Biochemist: A glycine lies exposed on a helix of the target, with aromatic side chains around it. The protein is a DUF4145 domain-containing protein from Pseudomonas, and the design is a 72-residue minibinder.

The target reads: MEMDDLHPAASEFLSKHSSLFDKHFPPDLDDESMVLKAHLLLEAALRDFTSNLVAHPQHLDGARFRFTQVLSLAKALCPHDFGALNDLVWTCAKHLNDLRNTMAHELEPDPSKIAKQQKVIVDVVNARRRANNTAPTDLRGALAYLFGSTHALFETVLSRMEAKPSE

The starting binder reads: DDDDDDDFIEILFAIFLFLKYTLRYYPPDNEDIKEIKKLVSELPKAAGNSSKALFFYASLLAFLITIIKEKE

Structural biologist: That glycine is G148, and the binder's third helix lies across it. Every structure and binding verdict here is computed, not measured. Mutations are always in the binder, and the residues they touch are the target's.

Biochemist: Does binding get better or worse with S51D+F55T+F63Q?

Structural biologist: S51 rests on F25, F55 sits among the target's F21, F147, G148 and H151, and F63 grazes A152 and T156. Much worse, by prediction, with no reliable pose. Losing the ring at 55 is a plausible cause, though it isn't isolated.

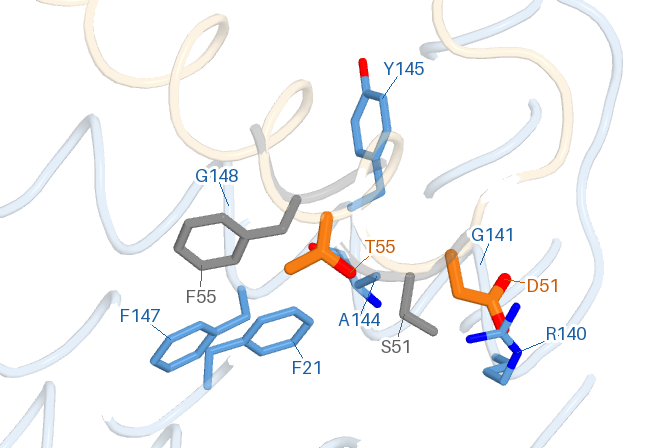
F55T and S51D overlaid on the earlier pose near target F21, F147 and G148, with old side chains gray, new ones orange and target residues blue. The close-ups each come from a single predicted structure, whose polar contacts are dashed; the discussion ignores those that don't recur across predictions.

Biochemist: Is R24Y+L61M bad news for binding?

Structural biologist: R24 touches L6, and L61 touches N132. Yes, the prediction is worse. Both contacts survive, but hydrogen bonds from binder Y25 to D5 and binder S59 to the G148 backbone disappear, which may contribute.

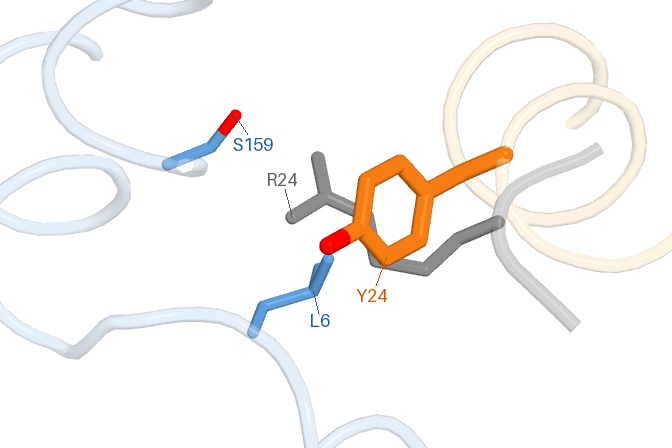
R24Y beside target L6 and S159.

Biochemist: Is F55L deleterious?

Structural biologist: It replaces the ring lying against F147 and H151. Yes, severely so in the model, which finds no dependable pose. Leucine is hydrophobic too, so this pocket probably needs a ring's reach and flat face.

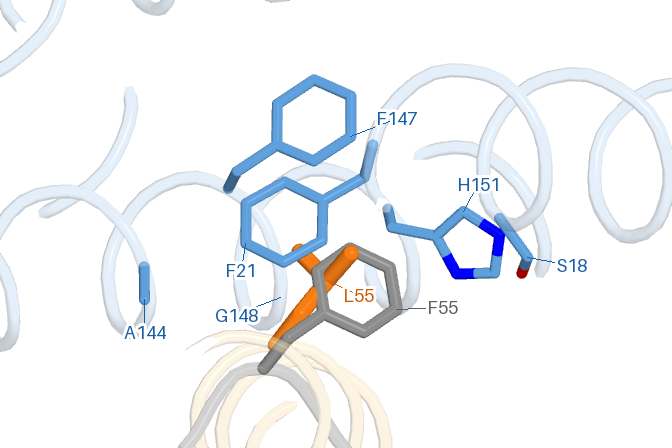
F55L overlaid on the earlier pose near target F21, F147 and H151.

Biochemist: Which way does F55Y move binding?

Structural biologist: It adds a hydroxyl to that same ring. Better, the prediction says, and this becomes the incumbent, the design to beat. Y55 keeps the packing, reaches S18 and hydrogen-bonds to H151. That apparently outweighs contacts lost at binder Y25, S51 and L61.

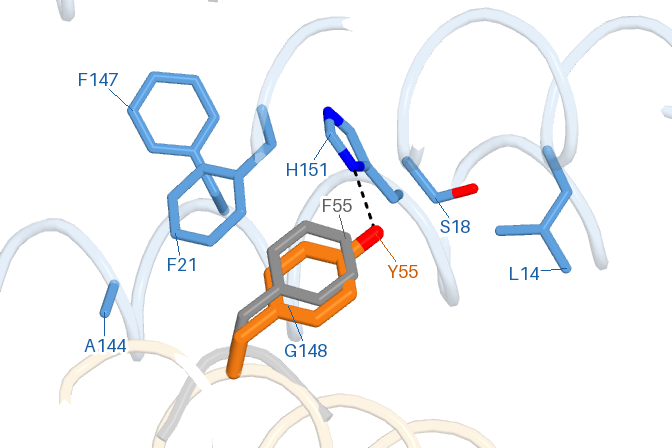
F55Y among target S18, F21, F147 and H151.

Biochemist: Does L54W+K69I+E70Y spell trouble?

Structural biologist: L54 lies on G141, K69 on F82, and E70 forms a salt bridge with R160. Serious trouble is predicted, and no trustworthy pose emerges. Crowding at G141 or the missing charge pair could be responsible.

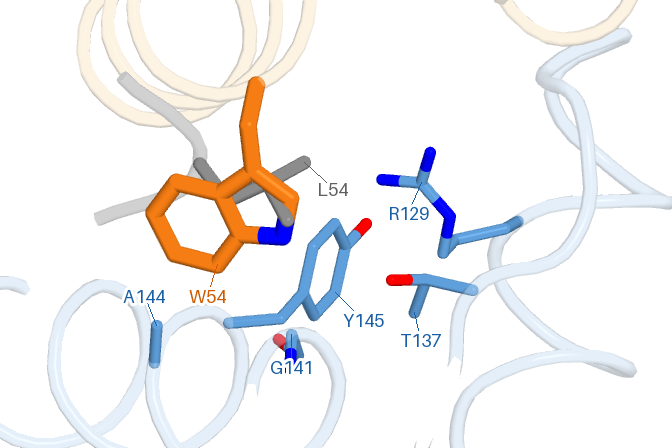
L54W overlaid on the earlier pose near target R129, G141 and Y145.

Biochemist: Is A58M+E70W harmful?

Structural biologist: A58 nestles against Y145 and G148, while E70 pairs with R160. Very harmful, computationally; the binder has no convincing placement. Methionine may not fit at 58, but the acid at 70 is gone too.

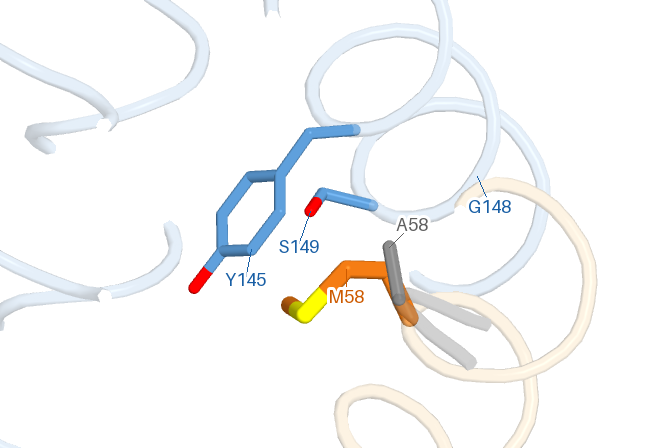
A58M beside target Y145, G148 and S149.

Biochemist: Better or worse with L54K+Y55L+T66P?

Structural biologist: L54 covers G141, Y55 fills the aromatic pocket, and T66 meets F82 and T156. Far worse is the prediction, without a credible pose. Leucine at 55 was costly alone, and proline probably disrupts the helix.

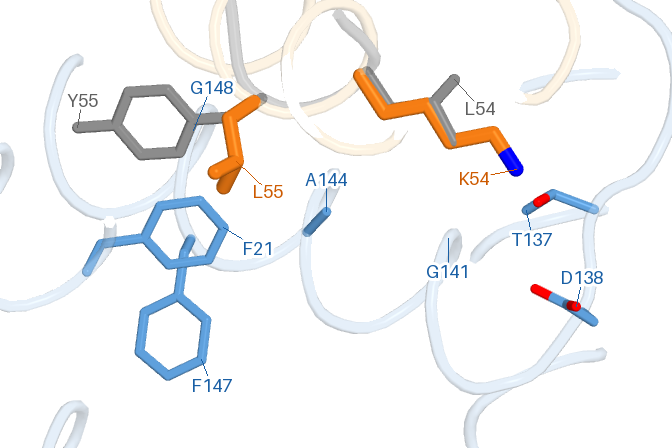
Y55L and L54K overlaid on the earlier pose near target F21, G141 and F147.

Biochemist: Is R24E bad news?

Structural biologist: R24 has no stable partner in the incumbent. Neither good nor bad, by prediction. Glutamate finds none either, although the pose shifts, bringing binder F13 to M1, F16 to L14 and P44 to N133. The incumbent stays.

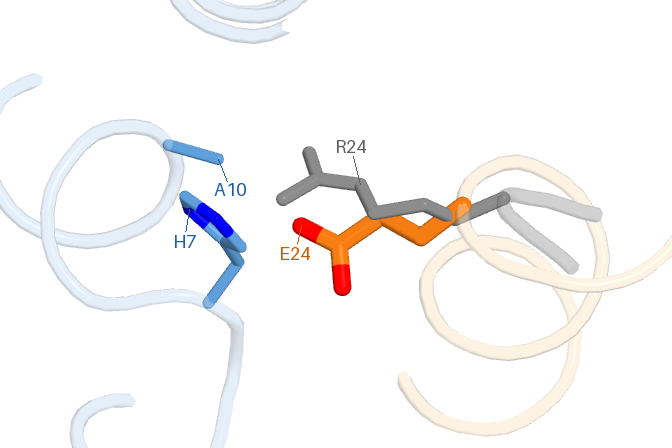
R24E near target H7 and A10, with the old binder overlaid on the new pose.

Biochemist: Is A62S deleterious?

Structural biologist: A62 touches L85. No, it is predicted to be neutral. Serine keeps that contact and hydrogen-bonds to S149, perhaps only repaying the cost of burying a hydroxyl. It isn't kept.

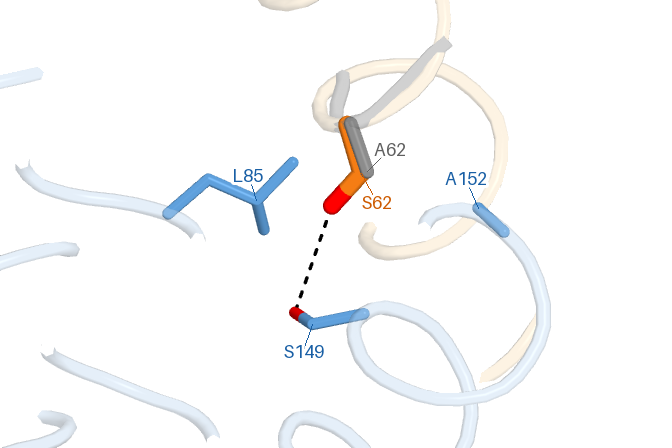
A62S beside target L85, S149 and A152.

Biochemist: Does R24N strengthen or weaken binding?

Structural biologist: The arginine, again, has no lasting contact. Neither, the model suggests. Asparagine also goes unpartnered, so this position seems to contribute little in the incumbent.

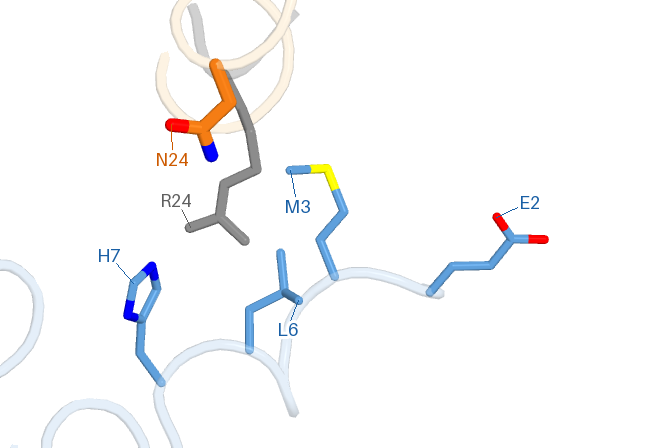
R24N near target M3, L6 and H7.

Biochemist: Is A58M+A62D unwelcome?

Structural biologist: A58 faces Y145 and G148, and A62 faces L85. Very unwelcome in the prediction, which settles on no pose. Added bulk at 58 and a buried charge at 62 are both suspects.

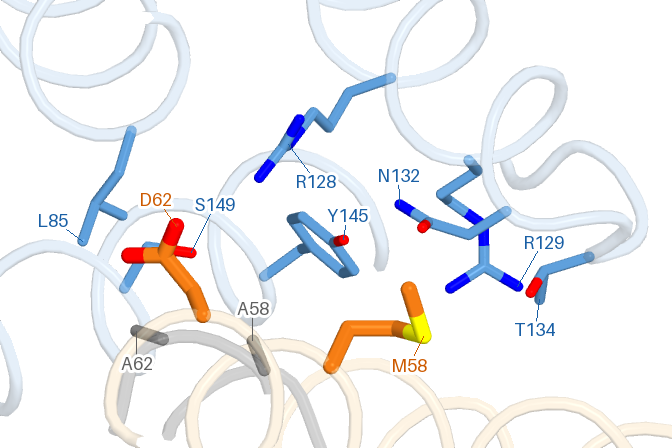
A62D and A58M overlaid on the earlier pose near target L85, Y145 and S149.

Biochemist: Is F16H+Y21F+A62T detrimental?

Structural biologist: Binder F16 has no regular contact, Y21 touches M3, and A62 touches L85. No, it is predicted to be advantageous, and becomes the incumbent. T62 packs against L85, S149, A152 and L153 and hydrogen-bonds to S149, while binder L61 regains N132. Binder H16 and F21 hold no steady contact. Threonine's methyl may supply packing that serine lacks, but the mutations share the credit.

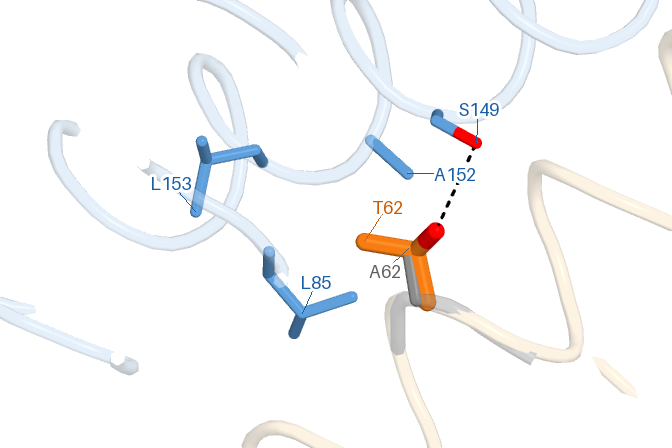
A62T among target L85, S149, A152 and L153.

Biochemist: Does binding improve or decline with A58Y?

Structural biologist: That alanine sits close against Y145 and G148. A steep decline is predicted, with no believable pose. The helices probably approach too closely here to admit a ring.

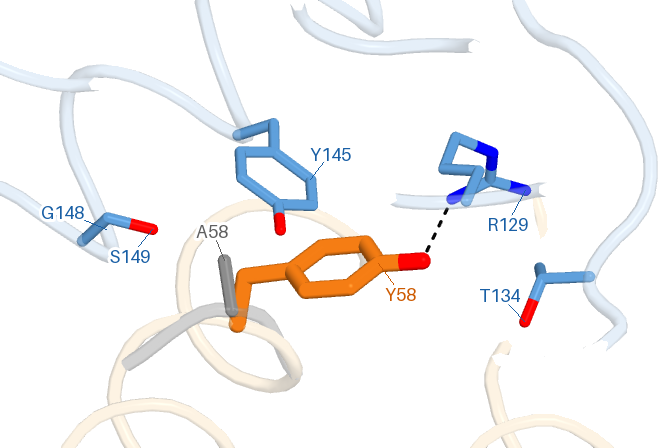
A58Y beside target Y145, G148 and S149.

Biochemist: Is K20E+Y57Q+F63N bad news?

Structural biologist: K20 pairs with E155, Y57 lies on Y145 and hydrogen-bonds to T134, and F63 skims A152 and T156. Yes, predicted binding is worse. E20 touches M3 instead, Q57 hydrogen-bonds to R129, N63 remains marginal, and binder T62 loses its packing on S149. The new contacts seem poor compensation for the salt bridge and ring.

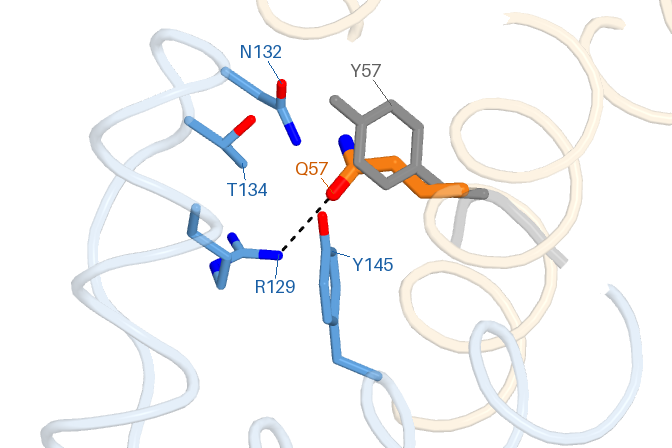
Y57Q near target R129, T134 and Y145.

Biochemist: Is Y55W+Y57L deleterious?

Structural biologist: Y55 hydrogen-bonds to H151 in the pocket, and Y57 engages T134 and Y145. Yes, strongly, according to the model; no pose is reliable. Tryptophan may be too large, but Y57's ring and hydroxyl vanish simultaneously.

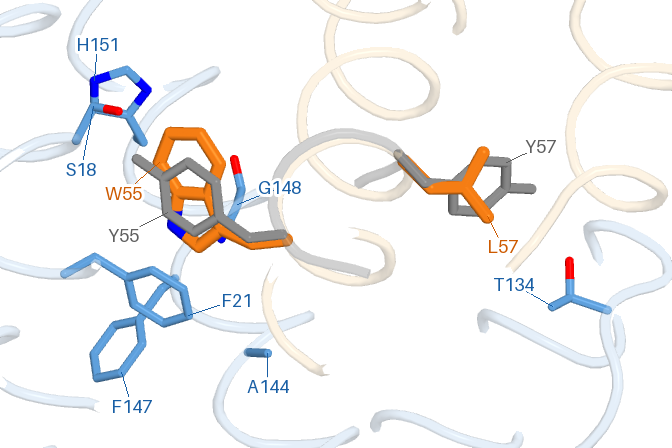
Y55W and Y57L near target F21, T134, F147 and H151.

Biochemist: Better or worse with S41R+S59Q?

Structural biologist: S41 has no persistent contact, and S59 touches G148. Better, by prediction, giving a new incumbent. Q59 spans G148 and A152, while R41 stays unpartnered. Binder R24 now packs against and hydrogen-bonds to H7, and Y55 adds a hydrogen bond to S18. Glutamine's reach may help, though it isn't tested alone.

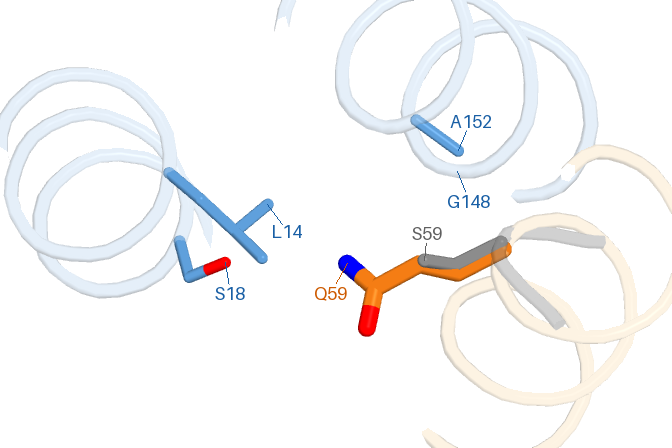
S59Q near target S18, G148 and A152.

Biochemist: Does L54F+A58S+E70Q spell trouble?

Structural biologist: L54 touches G141, A58 meets Y145 and G148, and E70 leans on F82 and pairs with R160. Yes, it is computed to bind worse. F54 adds R129 and T137, and S58 hydrogen-bonds to the Y145 backbone and S149. But Q70 trades the salt bridge for a hydrogen bond, binder R24 leaves H7, and I65 leaves L85. Those losses probably outweigh the gains.

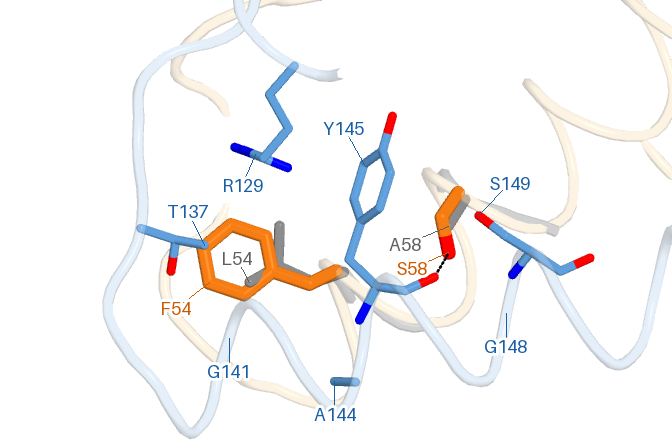
L54F and A58S near target R129, G141, Y145 and S149.

Biochemist: Is K52L+Y55A+K69Q harmful?

Structural biologist: K52 forms a salt bridge with D22, Y55 occupies the pocket, and K69 rests on F82. Extremely so, in the prediction, with no convincing pose. Emptying the pocket could suffice, although both lysines change too.

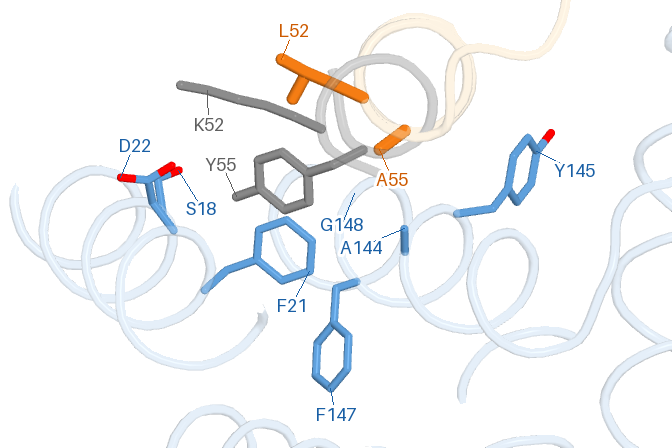
Y55A and K52L overlaid on the earlier pose near target F21, D22 and F147.

Biochemist: Which design comes out best overall?

Structural biologist: The one carrying F16H+Y21F+S41R+F55Y+S59Q+A62T. Its modelled interface is confident, and its predicted binding is far better than the starting binder's.

It reads: DDDDDDDFIEILFAIHLFLKFTLRYYPPDNEDIKEIKKLVRELPKAAGNSSKALYFYAQLLTFLITIIKEKE

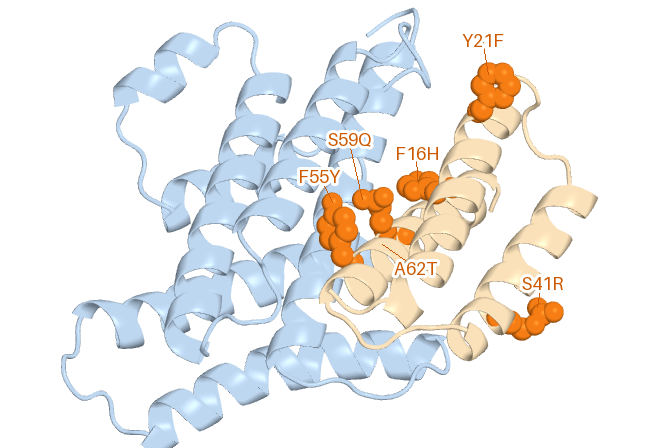
The final complex, with the target pale blue, the binder pale orange and side chains changed from the start as orange spheres.

Biochemist: So what does this target want from a binder?

Structural biologist: The predictions favor a helix lying close across G148. Position 55 wants a six-membered aromatic ring, preferably tyrosine, which packs among the target's F21, F147 and H151 and hydrogen-bonds to H151 and S18. Position 58 wants a small residue, with alanine the best supported. Threonine at 62 and glutamine at 59 extend the packing to A152, though each arrives alongside other mutations.

Around that core, the predictions favor keeping Y57 against Y145 and T134, and the salt bridges from binder K20, K52 and E70 to target E155, D22 and R160; that evidence comes only from combined mutants. Position 24 can tolerate glutamate or asparagine. Above all, the predictions argue against removing the ring at 55 or adding bulk at 58, and less directly against charge at 62 or proline within the binding helix.